The target is a bacterial aldolase.

Target sequence: MTGFKGSYSGKTLANRGKGEERRFEMEQEIRFKAESRRSRMLGRWLAGKFKMSADEAEAYEMQVLHADLHRPGAEDVIDKVMHDIKARHAKITEKEVRKELEHLYAVAYEQITNENKKKKA

Starting nanobody, numbered sequentially along the chain: EVQLVESGGGTVQPGGSLRLSCEVSGTTFDILAYGWDRQAPGKQRELVATITSGDETDYADSVKGRFAISRDKDKNTVYLEMNNLKPEDTAVYYCDVVGENKERGVYFASWGQGTQVTVSS

In silico complex, binder last:
Amino acid sequence: MTGFKGSYSGKTLANRGKGEERRFEMEQEIRFKAESRRSRMLGRWLAGKFKMSADEAEAYEMQVLHADLHRPGAEDVIDKVMHDIKARHAKITEKEVRKELEHLYAVAYEQITNENKKKKA
Amino acid sequence: EVQLVESGGGTVQPGGSLRLSCEVSGTTFDILAYGWDRQAPGKQRELVATITSGDETDYADSVKGRFAISRDKDKNTVYLEMNNLKPEDTAVYYCDVVGENKERGVYFASWGQGTQVTVSS
């Protein structure tokens, strides 16, 4: 059976209130965008720690994003990056990764919100 | 609508080889990466091999050195060469694609129906 992970449809939240339904759809879309953007940003942060070239860093970002989209939640991302950290003997803990992931989500969320305001201009 | 069709599964003895194929069609988005996942009975789905649009590969430790992912850009086809197969490799294997819809600013993944691989003595 084929599957899909990405932007969230508003159908499962059928609500007849136009204003609240539209706001809810927008917020779900922002969350999905922020989650995947943070995964790319985490990949970039780690690629810097791993001293990767620009091409290697871009590939690594995609690999981290791939792990994120594989299943719902952040655990696949954390499993992927902790494995990579161990394989490279880097001194980065899971606690640090989870903290950075939370930070990057907030950064990504703000970026996306600002981008939406500029599209209205 | 994206379509992914896996083929090449079957039953082999330990030490055997198989080559899986996946034809990807109907894309309306930029493809960033392809992957192969697997799910054995009672286990979580596992991402086993990935290849980026820049041809950078990554593998799970359990298959590294035995599996090789590749693609044919002209045919939009991705392959998984599986060598020295073990009973632990028995699973349904899924092809996936990761893409970006730039109009919506979202990343997403899609995967096919899967093909059964059985390794038994």
């Amino acid at each position: 059976m084929t599957g899909f992970k990405g932007s969230y449809s508003g159908k499962t939240l059928a609500n007849r209130g136009k204003g609240e339904e539209r706001r809810f759809e927008m917020e779900q879309e922002i969350r999905f965008k922020a989650e995947s953007r943070r995964s790319r940003m985490l990949g970039r942060w780690l690629a810097g720690k791993f001293k990767m070239s620009a091409d290697e860093a871009e590939a690594y970002e995609m690999q981290v994003l791939h792990a994120d989209l594989h299943r719902p939640g952040a655990e696949d991302v954390i499993d992927k990056v902790m494995h990579d950290i161990k394989a490279r003997h880097a001194k980065i803990t899971e606690k640090e990764v989870r903290k950075e992931l939370e930070h990057l989500y907030a950064v990504a969320y703000e970026q996306i919100t600002n981008e939406n305001k500029k599209k209205k201009a | 609508e994206v379509q992914l069709v896996e083929s090449g599964g079957g039953t082999v003895q330990p030490g055997g080889s198989l080559r899986l194929s996946c034809e990807v069609s109907g894309t309306t988005f930029d493809i960033l990466a392809y992957g192969w996942d697997r799910q054995a009975p009672g286990k979580q789905r596992e991402l086993v091999a990935t290849i980026t649009s820049g041809d950078e590969t990554d593998y799970a430790d359990s298959v590294k050195g035995r599996f090789a992912i590749s693609r044919d850009k002209d045919k939009n086809t991705v392959y998984l060469e599986m060598n020295n197969l073990k009973p632990e490799d028995t699973a349904v294997y899924y092809c996936d694609v990761v893409g970006e819809n730039k109009e919506r600013g979202v990343y997403f993944a899609s995967w096919g129906q899967g093909t059964q691989v059985t390794v038994s003595s």

All structures and effects on binding described here are computed predictions, not measurements.

What happens when the starting nanobody takes T50Q in CDR2 and V98L in CDR3?

Result: The variant is predicted to bind more tightly and becomes the baseline. Binder position 50 switches from target H66 to M62, while L98 keeps target L65 and H66 and trades L69 for M62. The hydrogen bond from binder D37 moves from target H70 to H66. Fuller packing around the hydrophobic methionine may help, though neither substitution can be credited alone.

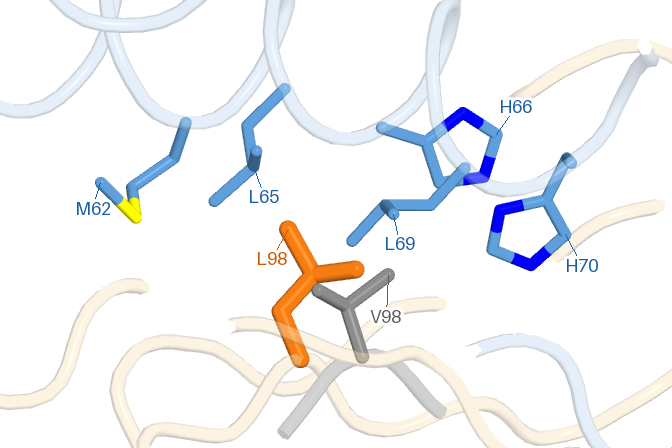
V98L beside target M62, L65, H66 and L69, with the old side chain gray, the new one orange and target residues blue. Only one of the repeated predictions is pictured each time, with dashes for its possible hydrogen bonds; a bond that most other predictions lack is treated as absent in the text.

How does E100I in CDR3 affect the design?

Result: Computed binding goes down sharply. Binder E100 only grazes target R40, yet with isoleucine the nanobody cannot be placed reliably. The negative charge may be useful near that arginine, but so faint a contact does not explain the loss.

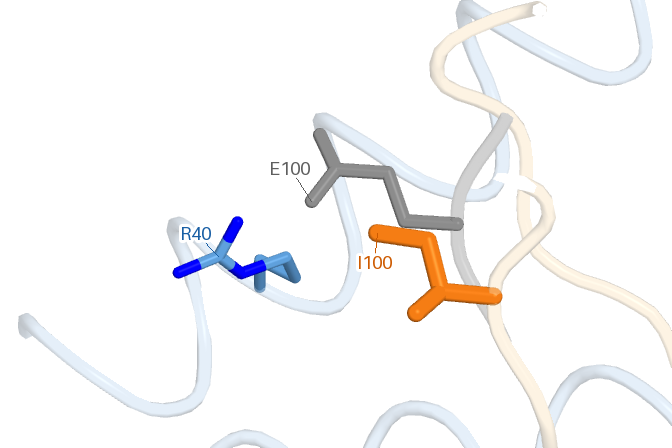
E100I near target R40.

What follows from combining L32H in CDR1 with S110R in CDR3?

Result: This is a much poorer predicted binder, with no dependable bound arrangement. In the baseline, binder L32 rests against target M62, and binder S110 hydrogen-bonds to the backbone of target G3. A polar ring may suit the methionine poorly, or arginine may be too bulky to replace serine.

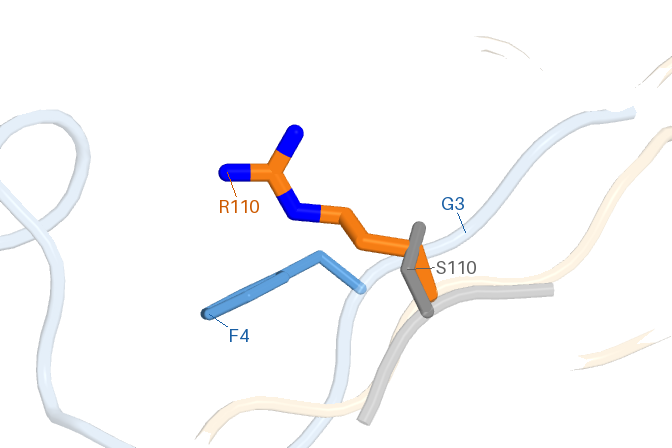
S110R near target G3 and F4.

How does the CDR3 trio G105F, Y107F and F108L fare?

Result: The modelled interface deteriorates. Binder F105 reaches target E115 and K119, and binder L108 touches target G6 as well as F4. Binder F107 still lies against target S36, R40 and L65, but without a hydroxyl it loses the hydrogen bond to R40. That loss may outweigh the added packing, although the other substitutions could also contribute.

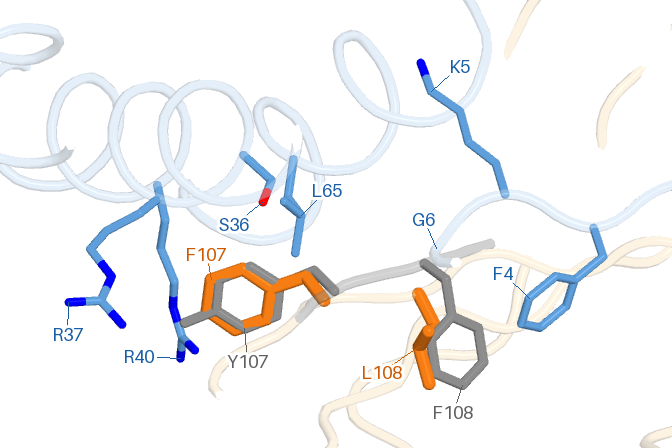
Y107F and F108L with target F4, G6, S36, R40 and L65.

What does the reversion Q50T do alongside A109G in CDR3?

Result: Predicted binding is reduced. Binder T50 returns from target M62 to H66. At binder position 109, glycine gives up alanine's packing against target L69 and its backbone hydrogen bond with target K5. The nanobody shifts, and its A33 also leaves M62, so thinner hydrophobic contact at both sites is a plausible cause.

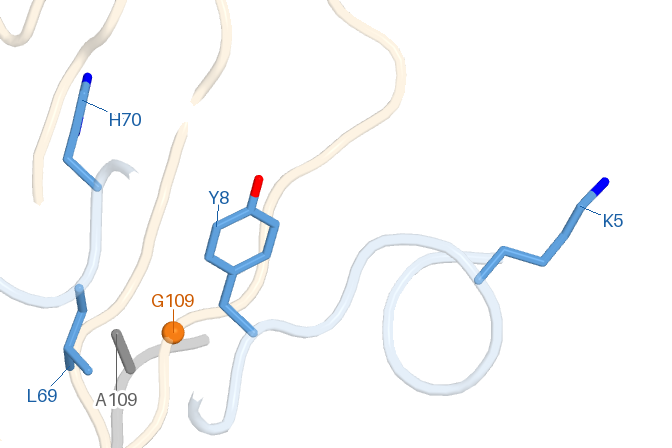
A109G among target K5, Y8, L69 and H70.

What is the effect of L98Q alone?

Result: The variant is predicted to bind far more weakly. Binder L98 nestles against target M62, L65 and H66. Glutamine hydrogen-bonds to the backbone of M62 and H66 but packs only against H66. This patch appears to need a nonpolar side chain, and new hydrogen bonds probably cannot repay the cost of taking an amide out of water.

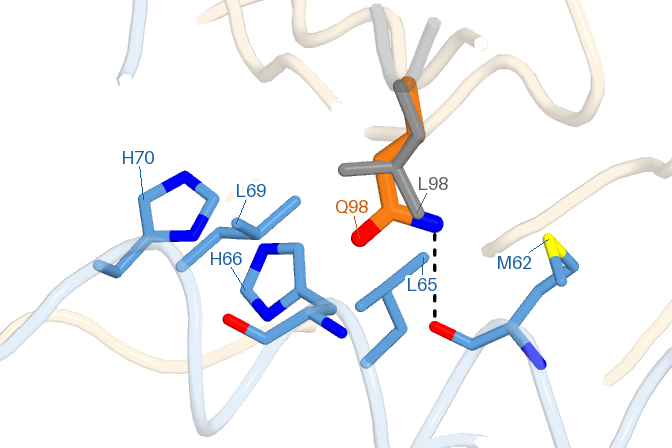
L98Q with target M62, L65 and H66.

Where do A33I in CDR1 and F108M and A109E in CDR3 take the design?

Result: Computed binding falls steeply. Binder I33 adds target H66 to its M62 contact, binder M108 stays on target F4, and binder E109 trades packing on target L69 for a hydrogen bond to H66. The nanobody moves, its D37 and L47 lose H66, and its Q50 stops packing on M62. The larger side chains at 33 and 109 may crowd this region.

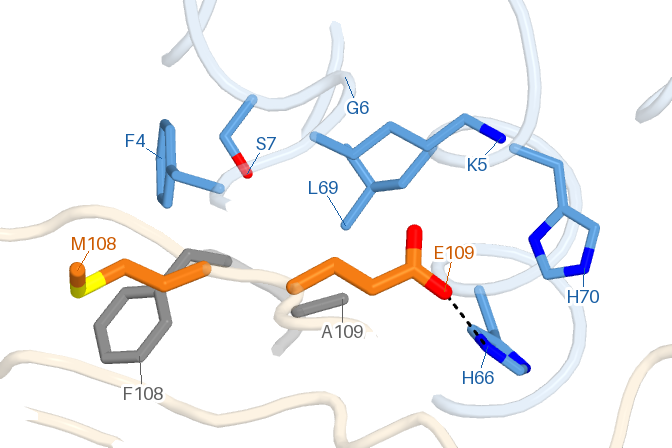
A109E and F108M near target F4, K5, H66 and L69.

What comes of D58F in CDR2?

Result: The modelled interface improves, and D58F joins T50Q and V98L in the baseline. Binder D58 both touches and hydrogen-bonds to target Q63, whereas phenylalanine keeps only the packing. A broad ring may cover the glutamine better and be cheaper to bury than a charge, though the contacts alone do not explain the gain.

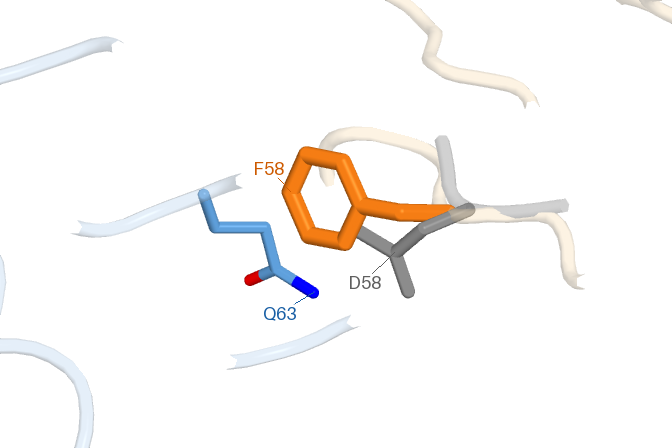
D58F beside target Q63.

How does the baseline respond to F58D together with A109K?

Result: Predicted binding is greatly reduced. Binder D58 forms a salt bridge with target K80 but sits near the like-charged target D84. Binder K109 keeps target L69 and adds S7, Y8, H66 and H70. The nanobody shifts, breaking the hydrogen bonds from its D37 to target H66 and its Q50 to the target M62 backbone. Undoing D58F probably costs something, and the long lysine may add disruption.

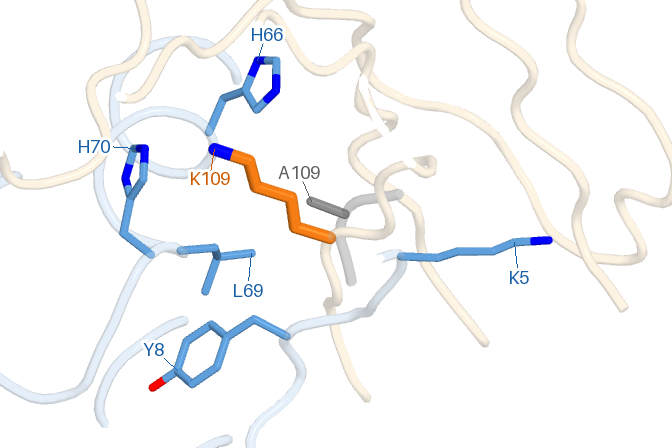
A109K among target K5, Y8, H66, L69 and H70.

What if A33Y is paired with A109E?

Result: The modelled interface deteriorates severely. Binder Y33 spans target M62 and H66, while binder E109 leaves target K5 and L69 to hydrogen-bond with H70. In the shifted complex, binder L98 slides off M62 and H66 onto L69. Larger residues at 33 and 109 again seem to displace the central packing, though their effects cannot be separated.

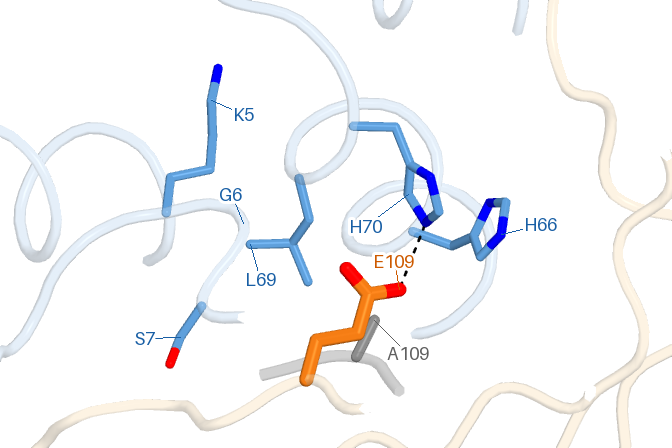
A109E near target K5, H66, L69 and H70.

What do the neighboring CDR3 substitutions R104Q, G105R and V106Y do?

Result: The variant is a better predicted binder, and all three enter the baseline. Binder Q104 and Y106 preserve contacts with target K33, while those with target Y8 and S7 lapse. Where glycine made only glancing contact, binder R105 forms a salt bridge with target E115 and a backbone hydrogen bond to target R37. The charge pair is a plausible contributor, as is removing a positive charge near K33.

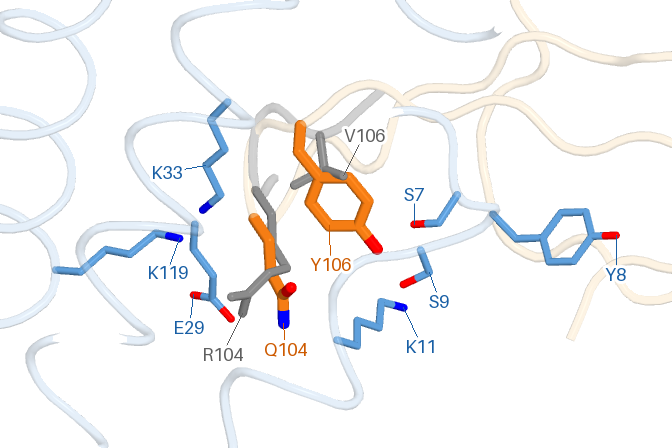
V106Y and R104Q with target S7, Y8, E29, K33 and K119.

What happens with Y106P?

Result: Computed binding goes down. Proline still touches target K33, but neighboring binder R105 loses its packing and salt bridge with target E115. Proline restricts the backbone and may bend the loop so that the arginine cannot reach its partner.

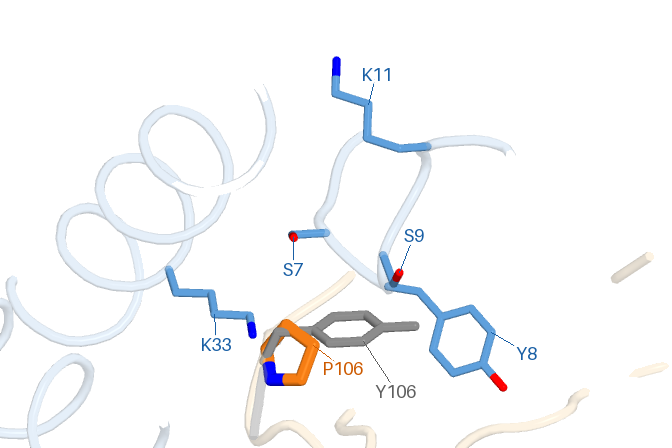
Y106P near target S7, Y8 and K33.

How do G99L and Q104R, both in CDR3, fare together?

Result: This variant is predicted to bind more weakly. Binder position 99 has no persistent target contact with either residue. Binder R104 swaps a backbone hydrogen bond to target K33 for one to R37 and brings its positive charge close to target K33 and K119, which suggests repulsion.

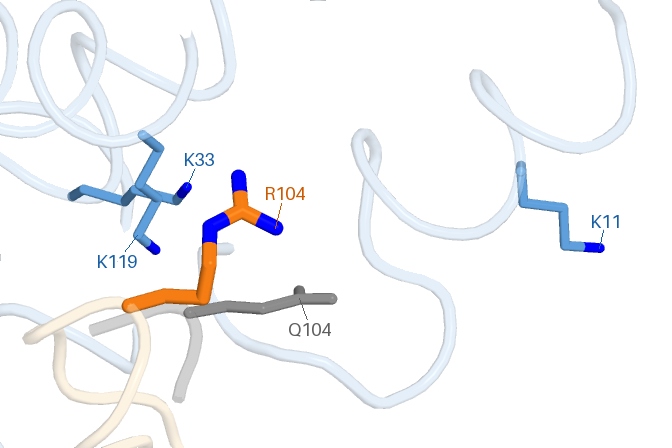
Q104R with target K11, K33 and K119.

And what does G99L do by itself?

Result: Predicted binding is essentially unchanged, and the baseline keeps glycine. The leucine finds no lasting partner on the target, although contacts at binder Q104 and R105 rearrange. This points to Q104R as the likely source of the previous variant's loss.

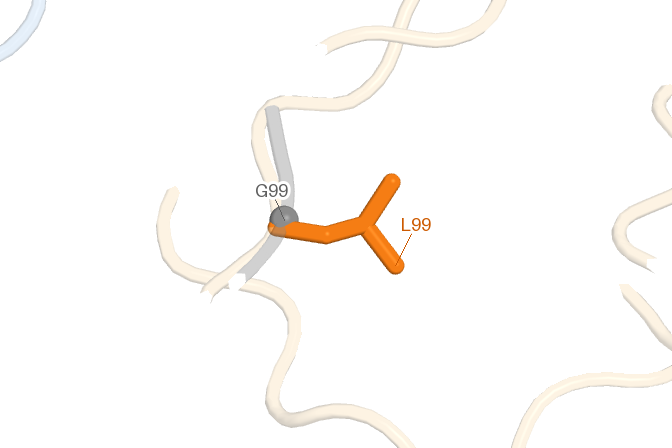
G99L, with no target residue near enough to draw.

What is the effect of D55T in the binder's CDR2?

Result: Computed binding stays about level, so the substitution is not kept. Neither side chain engages the target consistently, which probably explains the tolerance. Binder T52 loses contact with target M62 at no evident cost.

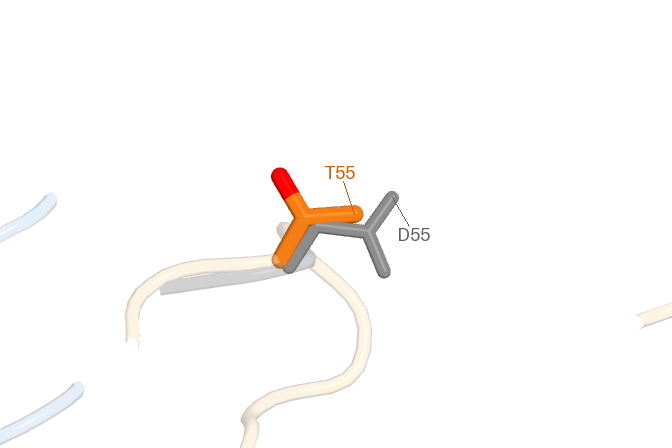
Binder D55T, with no target residue within drawing range.

What follows from E56V in the binder's CDR2, combined with R105G and A109G?

Result: The variant is a poorer predicted binder. Binder V56 packs against target D55 and A59, removing a like-charge pairing with that aspartate. However, binder G105 loses the salt bridge to target E115, and binder G109 exchanges packing on target L69 for a backbone hydrogen bond with target K5. These losses may mask any benefit from valine.

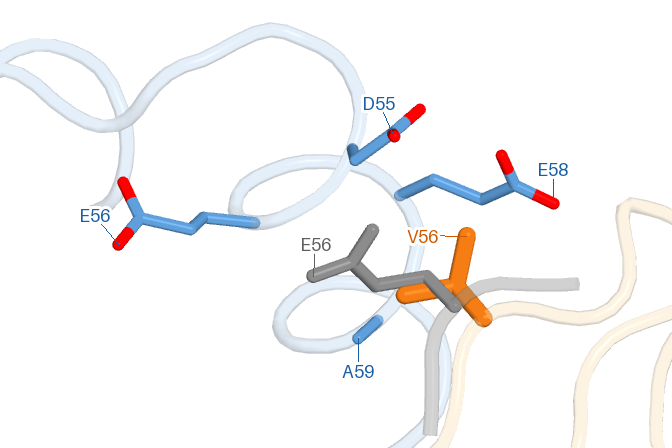
Binder E56V beside target D55, E56, E58 and A59.

The best design carries T50Q, D58F, V98L, R104Q, G105R and V106Y. It is predicted to bind far more tightly than the starting nanobody, with a confidently modelled interface.

Final sequence: EVQLVESGGGTVQPGGSLRLSCEVSGTTFDILAYGWDRQAPGKQRELVAQITSGDETFYADSVKGRFAISRDKDKNTVYLEMNNLKPEDTAVYYCDVLGENKEQRYYFASWGQGTQVTVSS

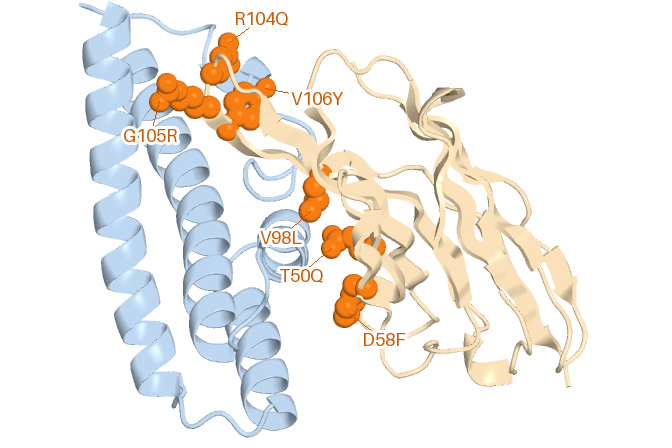
The whole final complex, with the target pale blue, the binder pale orange and side chains that differ from the start as orange spheres.

The predictions favor a binder that covers the target helix bearing M62, L65, H66 and L69. Nonpolar leucine at binder position 98 has the clearest support, with binder L32, A33 and Q50 gathered around M62 and binder D37 and D96 hydrogen-bonding to H66. Against target Q63, phenylalanine is preferred to aspartate at binder position 58. In CDR3, the favored combination includes neutral Q104 near target K33, positive R105 opposite target E115, and Y107 hydrogen-bonded to target R40, although this evidence comes mostly from combined substitutions.

The predictions also favor alanine at binder position 109, against target L69: every variant with glycine, glutamate or lysine there fares worse, always alongside other changes. They argue against glutamine at binder position 98, isoleucine at 100 and proline at 106, and more tentatively against arginine at 104, bulky residues at 33, and L32H paired with S110R.